A lysine on a β-strand of the target stands out at this site, because the starting antibody meets it through backbone, hydrocarbon stem and charged tip alike. The target is a bacterial protein containing a transcriptional coactivator p15 (PC4) C-terminal domain.

Target sequence: MLIGKMNRGNRERLMVTVENVKGTKVIDLRVYNVMHDGELQATPAGVSLGADQIDTIIDLLKEAKKKVGERI

Starting antibody Fv: VH: QVQLVQSGAEVQKPGASVKVSCKASGYSFTNLDINWVRQATGQGLEWMGWMPGFNGKTGYAQKFQGRVTLTRNTSISTAYMELTSLRSEDTAVYYCATYTEVVRAGEEEKEYWGQGTLVTVSS VL: DIQLTQSPSSLSASVGDSVTITCRASQGINDDLAWYQQRPGKVPEVLIYAADKLQSGVPSRFSGSGSGTDFTLTISSLQPEDVATYYCQKTFDSPYTFGQGTRLEIK

Predicted structure:
């Protein structure tokens, strides 16, 4: 199930999906290629996260955003 | 509601340059992808190039590569398009427009257009 | 660059007709395609986004279909206010190429 997509250029996109893997839902964050025929092909560049990891990754991303915004 | 307001009409001579401004309001400027599109009278729409909001890395249509330069001043929420080495074929209305760079499932992809800026190239 | 080729370049139809405009991409673009209407003297407005999704406020007689390289805009039950030039555009990421346009007239 697609949650959303982000532009990456070069016929690539970052996709956030909810997938079912052997009866367990996971969050998949992955680069997809737009193939010459227009179909999407998943690449090895990505991660799958279990439902128990979601709050943690959200907190880490919030902290990373804070660090990226800091200037000296 | 995003609003894009462009600078006024310009008249230029062949060989000169023109710089059109596009001031954005109603949204965080660095979250807007600003595109530039032109249309000569009675002709079709031509995409010229864009600047993504989050990284500012420009992309240009091949036809305009080398003649168009896109810049911005984020402190005043303003994008600029400069076209050099003008010729009569560059007489057109120039628009700035926004496109979505992040698409969430079930959300409408909204686009907003400036009012257009007439650039006339004549001797 | 990716080219978009519309067909036909112009067409003339009567009120109440169903008309179809096609757009072909030079390589596949998934569903990254929008359809625009530009009425005489007006700025372009989006009718369809993501190939087949109707923009809010657009009459339901407009519909889009297709994915990959071949896309279609259909106007059912043509109305007098539908006199315009229609464009397809590749969206989502660069390049944001427009098709050459299709001029629709009412006879």
């Amino acid at each position: 199930m697609l949650i959303g997509k982000m532009n990456r250029g070069n016929r690539e996109r970052l996709m956030v999906t909810v997938e079912n893997v052997k009866g367990t839902k996971v969050i998949d964050l992955r680069v997809y290629n737009v193939m010459h025929d227009g179909e999407l092909q998943a690449t090895p560049a990505g991660v799958s996260l279990g439902a128990d990891q979601i709050d943690t990754i959200i907190d880490l991303l919030k902290e990373a955003k804070k660090k990226v915004g800091e200037r000296i | 509601q995003v609003q894009l307001v462009q600078s006024g009409a310009e008249v230029q001579k062949p060989g000169a340059s023109v710089k059109v401004s596009c001031k954005a309001s109603g949204y965080s400027f660095t979250n807007l992808d600003i595109n530039w599109v032109r249309q000569a009278t009675g002709q079709g729409l031509e995409w010229m190039g864009w600047m993504p909001g989050f990284n500012g890395k420009t992309g240009y249509a091949q036809k305009f590569q080398g003649r168009v330069t896109l810049t911005r001043n984020t402190s005043i929420s303003t994008a600029y398009m400069e076209l050099t080495s003008l010729r009569s074929e560059d007489t057109a209305v120039y628009y700035c427009a926004t496109y979505t760079e992040v698409v969430r499932a079930g959300e409408e992809e909204k686009e907003y257009w400036g009012q257009g800026t007439l650039v006339t190239v004549s001797s | 660059d990716i080219q978009l080729t519309q067909s036909p370049s112009s067409l003339s139809a009567s009120v109440g007709d169903s008309v179809t405009i096609t757009c072909r991409a030079s390589q596949g673009i998934n569903d990254d395609l929008a359809w625009y209407q530009q009425r005489p003297g007006k700025v372009p407005e989006v009718l369809i986004y993501a190939a087949d999704k109707l923009q809010s406020g657009v009459p339901s007689r407009f519909s889009g279909s297709g994915s990959g390289t071949d896309f279609t805009l259909t106007i059912s039950s043509l109305q007098p206010e539908d006199v315009a030039t229609y464009y397809c555009q590749k969206t989502f990421d660069s390049p944001y190429t427009f098709g050459q346009g299709t001029r629709l007239e009412i006879k």

All structures and binding effects here are computed, not measured. Antibody residues carry a VH or VL label and are numbered sequentially along each chain; unlabelled residues belong to the target.

The lysine is Lys5. VH CDR-H3 pairs with its strand at Ile3, Lys5 and Asn7, while the VL loops reach Arg11, Arg13 and the stretch from His36 to Leu40.

## Mutant 1

VH V103F, R104H and A105P alter CDR-H3. VH Val103 and Ala105 make backbone hydrogen bonds and side-chain contact with Lys5 and Ile3, respectively; VH Arg104 grazes Ile3 and Gly4. The trio is predicted to be severely damaging. No reliable pose emerges, perhaps because the strand pairing suffers: proline has no backbone NH to donate.

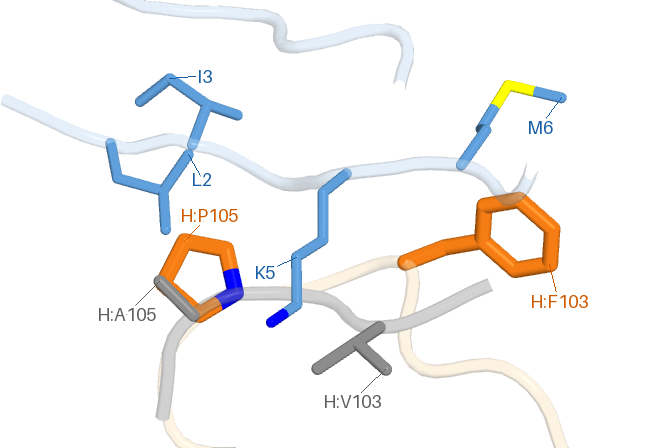
VH V103F and A105P overlaid on the earlier pose near Ile3 and Lys5, with old side chains gray, new ones orange and target residues blue. These views use one predicted model apiece and draw its polar contacts as dashes; the text goes by what most predictions agree on, which may be fewer bonds.

## Mutant 2

VH W50F shrinks a CDR-H2 residue that brushes Asn7, and VL D32N neutralizes a CDR-L1 aspartate salt-bridged to Lys5 and Arg13. The mutant underperforms badly in silico. Its placement is uncertain, but losing an acid between basic side chains is a plausible cause.

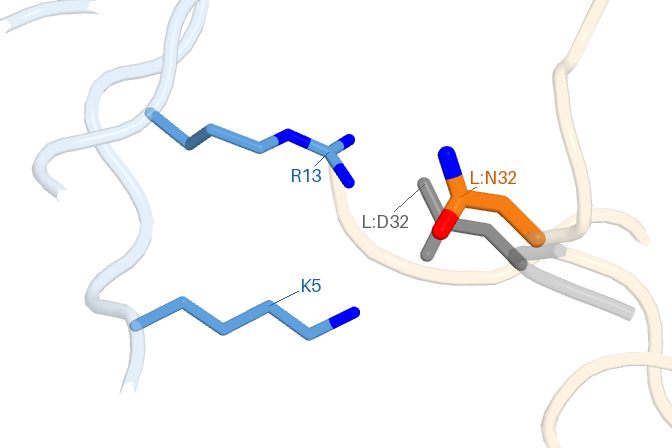
VL D32N overlaid on the earlier pose, with Lys5 and Arg13.

## Mutant 3

VH N31S changes a residue without steady contact, VH V102I enlarges one resting against Met6, and VL D31N replaces a salt-bridge partner of Lys5. Together they are predicted to destabilize the complex greatly. Without a dependable pose, lost charge and crowding both remain possible explanations.

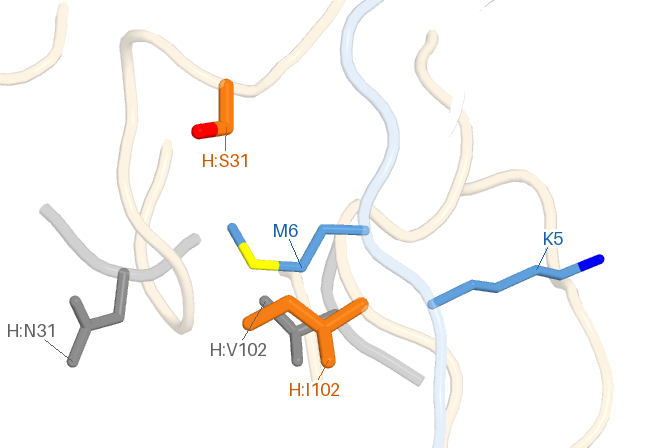
VH V102I and N31S, with Lys5 and Met6.

## Mutant 4

VL Ile29, lightly touching Val34 and Gly38, undergoes I29F. VL Asp93, in CDR-L3 beside Asn7, Gly9 and Arg11 to Arg13, undergoes D93T. The pair is predicted to be very damaging. No trustworthy pose results, and such faint original contacts do not explain the loss.

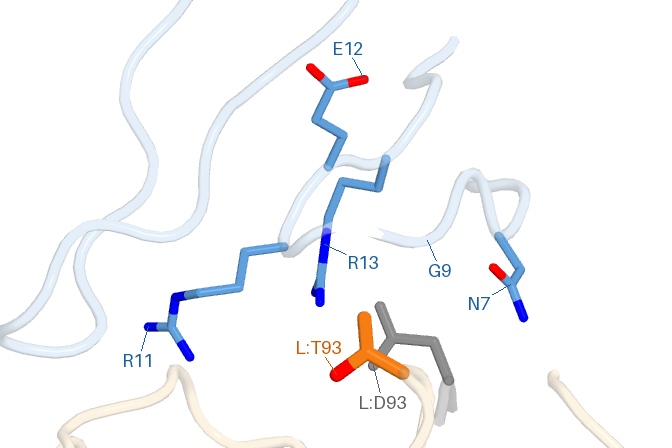
VL D93T overlaid on the earlier pose, with Asn7, Arg11, Glu12 and Arg13.

## Mutant 5

VH A105G removes the methyl against Ile3. VL F92Y adds a hydroxyl to a ring lying against Lys5, Met6, Asn7 and Arg13. In silico, this falls far below the best design so far. The pose is unresolved; glycine may loosen the strand, or the hydroxyl may not fit.

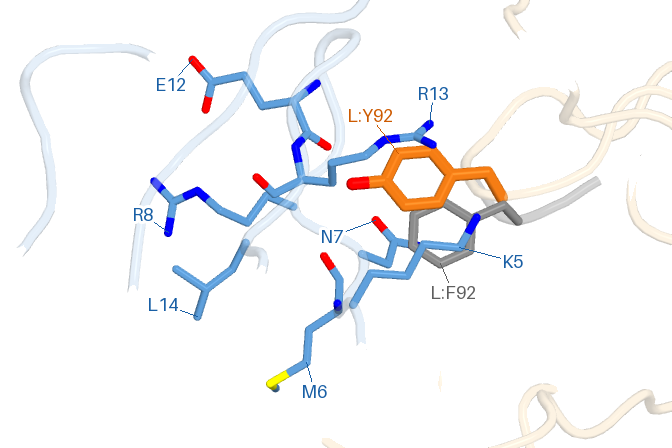
VL F92Y overlaid on the earlier pose, among Lys5, Met6, Asn7 and Arg13.

## Mutant 6

VH R104A trims the marginal contact with Ile3 and Gly4, while VL F92P replaces that same ring, whose backbone also bonds to Asn7. Strong destabilization is predicted, with no convincing pose. Proline probably covers less surface and constrains the loop.

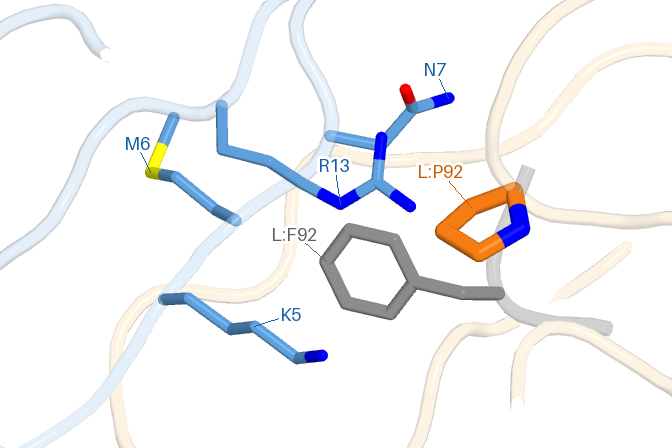
VL F92P, with Lys5, Met6, Asn7 and Arg13.

## Mutant 7

VH V102I and V103N change the valines against Met6 and Lys5, and VL D93N neutralizes the aspartate skirting the Arg11 loop. The combination underperforms by a wide margin in silico. No pose is secure, though asparagine may be a poor substitute for strand-favoring VH Val103.

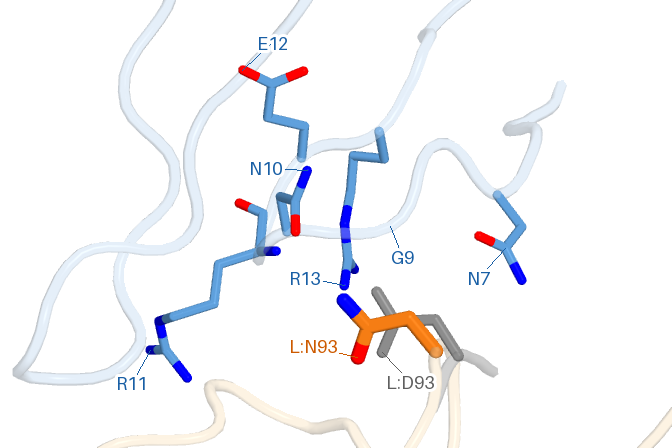
VL D93N overlaid on the earlier pose, near Asn7, Arg11, Glu12 and Arg13.

## Mutant 8

VL Q27Y replaces a glutamine that lies along Arg11 and hydrogen-bonds to it. VL N30D charges a residue that bonds to the Gly38 backbone and touches Leu40. These changes are predicted to be damaging. The pose is uncertain, but a carboxylate may sit poorly beside leucine and a backbone carbonyl.

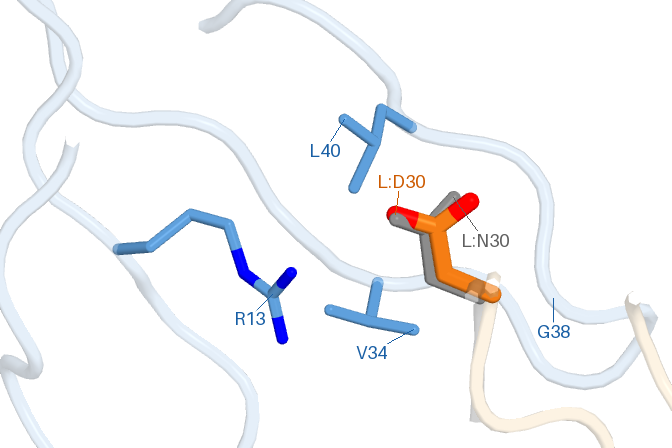
VL N30D, with Val34, Gly38 and Leu40.

## Mutant 9

VH V103M and VL D32G both change partners of Lys5: the valine along its stem and the aspartate shared with Arg13. The complex is predicted to be much less stable. No clear pose remains, possibly because glycine cannot supply the salt bridges.

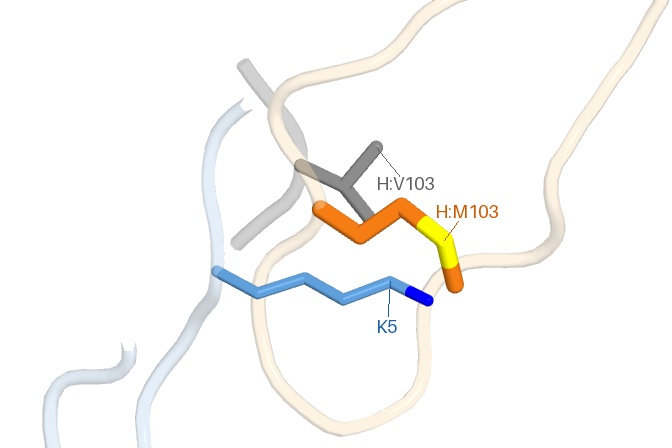
VH V103M beside Lys5.

## Mutant 10

VH V103T makes the Lys5 contact more polar, VH E108D shortens a residue with no steady contact, and VL N30G removes the side chain beside Gly38 and Leu40. The set is predicted to be highly damaging. It has no reliable pose; weaker packing at either contact could contribute.

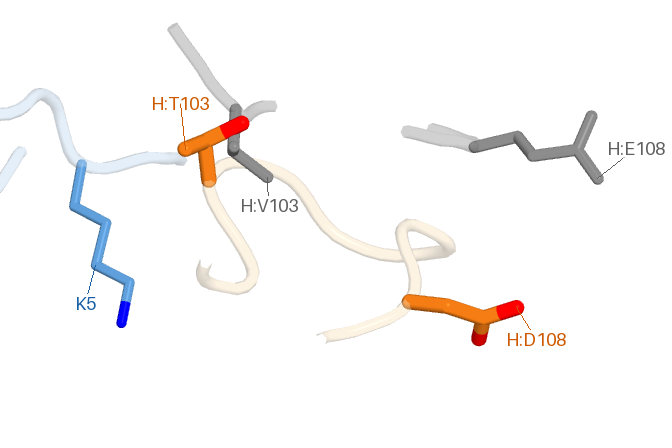
VH V103T and E108D, with Lys5.

## Mutant 11

VH V103T returns with VH A105K, at the Ile3 contact, and VL Y96K, at a slight contact with Asn7. This mutant also underperforms heavily in silico and cannot be placed with confidence. Added lysines may be unwelcome on an already basic surface.

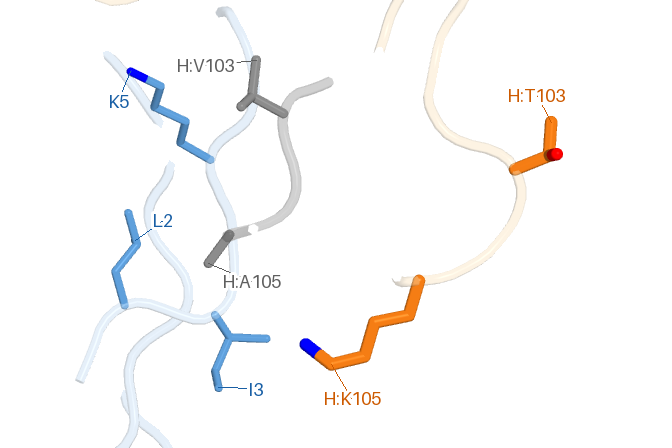
VH A105K and V103T overlaid on the earlier pose, with Leu2, Ile3 and Lys5.

## Mutant 12

VL Q27Y, F92D and D93Q replace the Arg11 partner, the ring spanning Lys5 to Arg13, and its loosely engaged neighbor. They are predicted to destabilize the complex sharply, and the pose is unsettled. Even near basic residues, an acid may not make up for a lost ring.

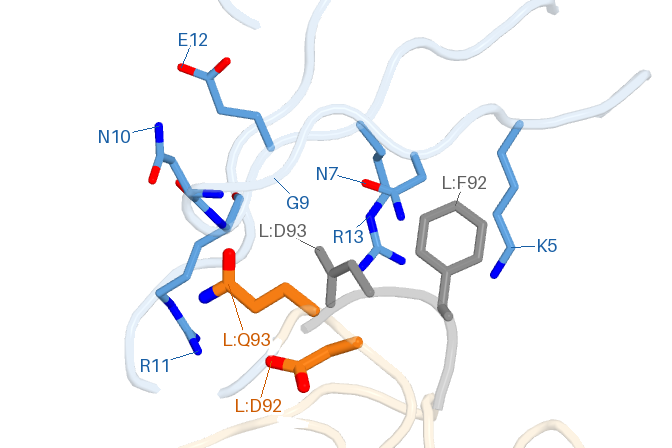
VL F92D and D93Q overlaid on the earlier pose, with Lys5, Asn7, Arg11 and Arg13.

## Mutant 13

VL I29Y enlarges the residue grazing Val34 and Gly38, and VL F92L swaps the central ring for an aliphatic side chain. The prediction is again severely damaging, without a credible pose. Leucine may lack the necessary flat face, or tyrosine may distort CDR-L1.

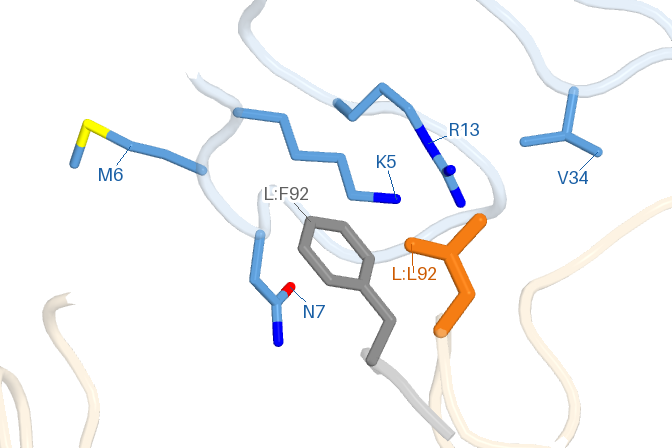
VL F92L overlaid on the earlier pose, with Lys5, Met6, Asn7 and Arg13.

## Mutant 14

VL Q27M and N30H replace the amides that hydrogen-bond to Arg11 and Gly38. The pair is predicted to stabilize the complex and becomes the best design so far. VL Met27 gives up the hydrogen bond but lies against both Arg11 and His36. VL His30 loses the side-chain bond to Gly38, keeping the backbone bond and the Leu40 contact. Better packing may outweigh the lost bonds, though neither change is tested alone.

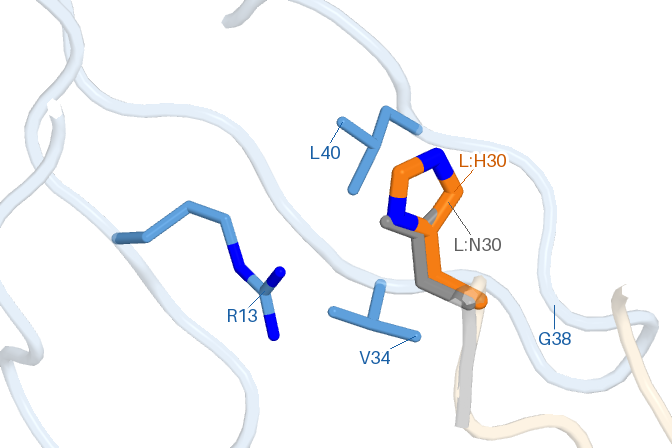
VL N30H, with Val34, Gly38 and Leu40.

## Mutant 15

On this new background, VH D33Q changes a faint contact with Asn7, VH F54I a residue with no steady contact, and VL D93N the aspartate skimming Asn7, Gly9, Arg11 and Glu12. The mutant outperforms its parent in silico, and all three changes carry forward.

VL Asn93 now hydrogen-bonds to Asn7, Arg13 and the Glu12 backbone. Neither new VH residue holds a contact, and VL Asp32 loses its bridge to Lys5. An amide, able to donate as well as accept, plausibly suits this loop. If so, the accompanying changes or the different background masked that benefit in mutant 7.

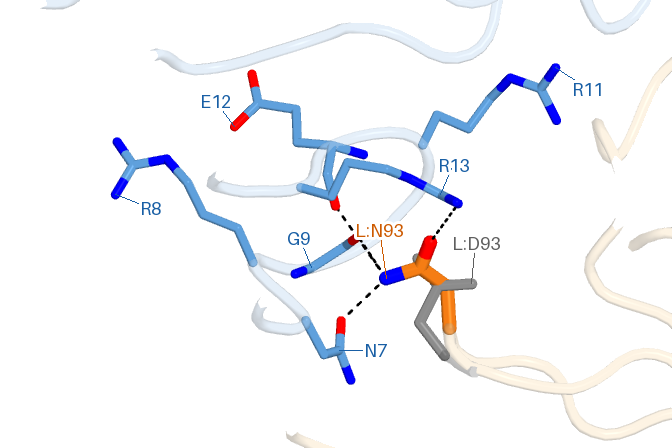
VL D93N, with Asn7, Arg11, Glu12 and Arg13.

## Mutant 16

VH R104W adds bulk at the light contact with Ile3 and Gly4, and VL F92E puts an acid in place of the ring against Lys5 and Arg13. Compared with the best design so far, this is predicted to be very damaging. No firm pose emerges, and lost aromatic packing is again a suspect.

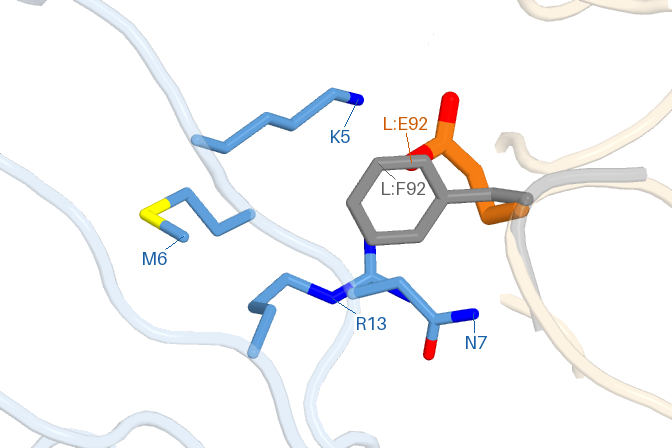
VL F92E overlaid on the earlier pose, with Lys5, Met6, Asn7 and Arg13.

## Mutant 17

VH E101M changes a residue backbone-paired with Asn7, VL D32E lengthens the acid bridging to Arg13, and VL F92G deletes the central ring. A large destabilization is predicted. The pose is unreliable; glycine probably leaves a gap, and glutamate may misplace the charge.

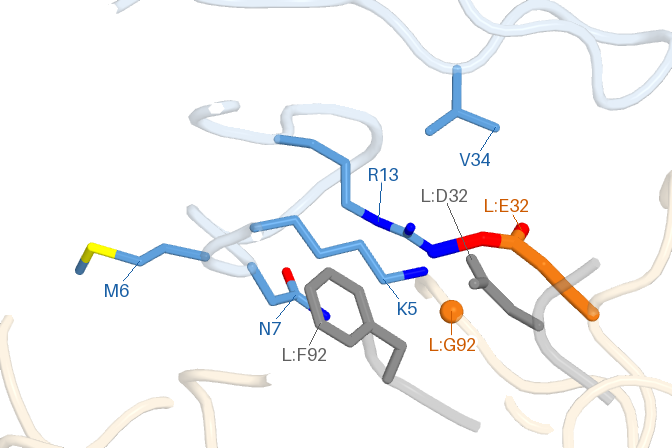
VL F92G and D32E, with Lys5, Met6, Asn7 and Arg13.

## Mutant 18

VH P52S, in CDR-H2, and VH Y99Q, in CDR-H3, change residues with no steady target contact. The pair is predicted to be advantageous and is kept. Neither new residue engages the target, so their contacts do not explain the gain; an effect on loop shape is possible.

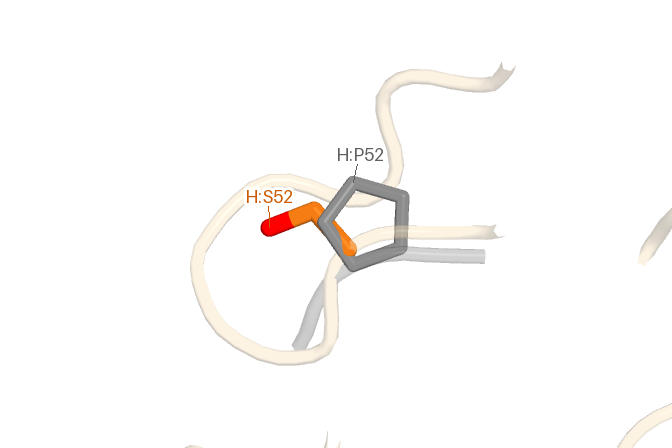
VH P52S, with no target residue close enough to be drawn.

## What the target asks of a binder

Mutant 18 is the overall best and far outperforms the start in silico, with a moderately confident interface. It carries VH D33Q, P52S, F54I and Y99Q, and VL Q27M, N30H and D93N. In its model, VL Asp32 again bridges to Lys5, and VL Tyr96 hydrogen-bonds to Asn7.

Final sequence: VH: QVQLVQSGAEVQKPGASVKVSCKASGYSFTNLQINWVRQATGQGLEWMGWMSGINGKTGYAQKFQGRVTLTRNTSISTAYMELTSLRSEDTAVYYCATQTEVVRAGEEEKEYWGQGTLVTVSS VL: DIQLTQSPSSLSASVGDSVTITCRASMGIHDDLAWYQQRPGKVPEVLIYAADKLQSGVPSRFSGSGSGTDFTLTISSLQPEDVATYYCQKTFNSPYTFGQGTRLEIK

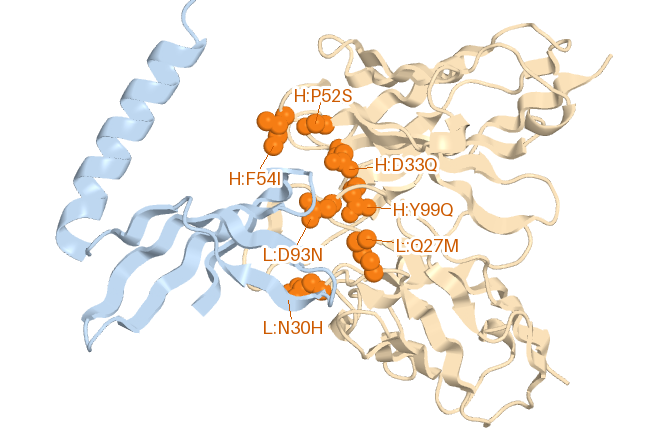
The final complex, with the target pale blue, the binder pale orange and side chains that differ from the start as orange spheres.

The predictions favor a CDR-H3 strand paired with Ile3, Lys5 and Asn7, using the backbone of VH Glu101 and the compact nonpolar VH Val102, Val103 and Ala105. They favor phenylalanine at VL 92, against Lys5 to Asn7 and Arg13, with aspartates at VL 31 and 32 meeting the positive charges.

Around that core, the preferred model has flexible, nonpolar VL Met27 against Arg11 and His36, and the backbone of VL Gly28 bonded to those same residues. The ring of VL His30 sits beside Leu40, and the neutral amide of VL Asn93 bonds to Asn7, Glu12 and Arg13.

The predictions disfavor replacing VL Phe92, altering the two aspartates, substituting the strand's small side chains or putting an aromatic at VL 29. Every mutant carries several changes, so these preferences for single positions remain inferences.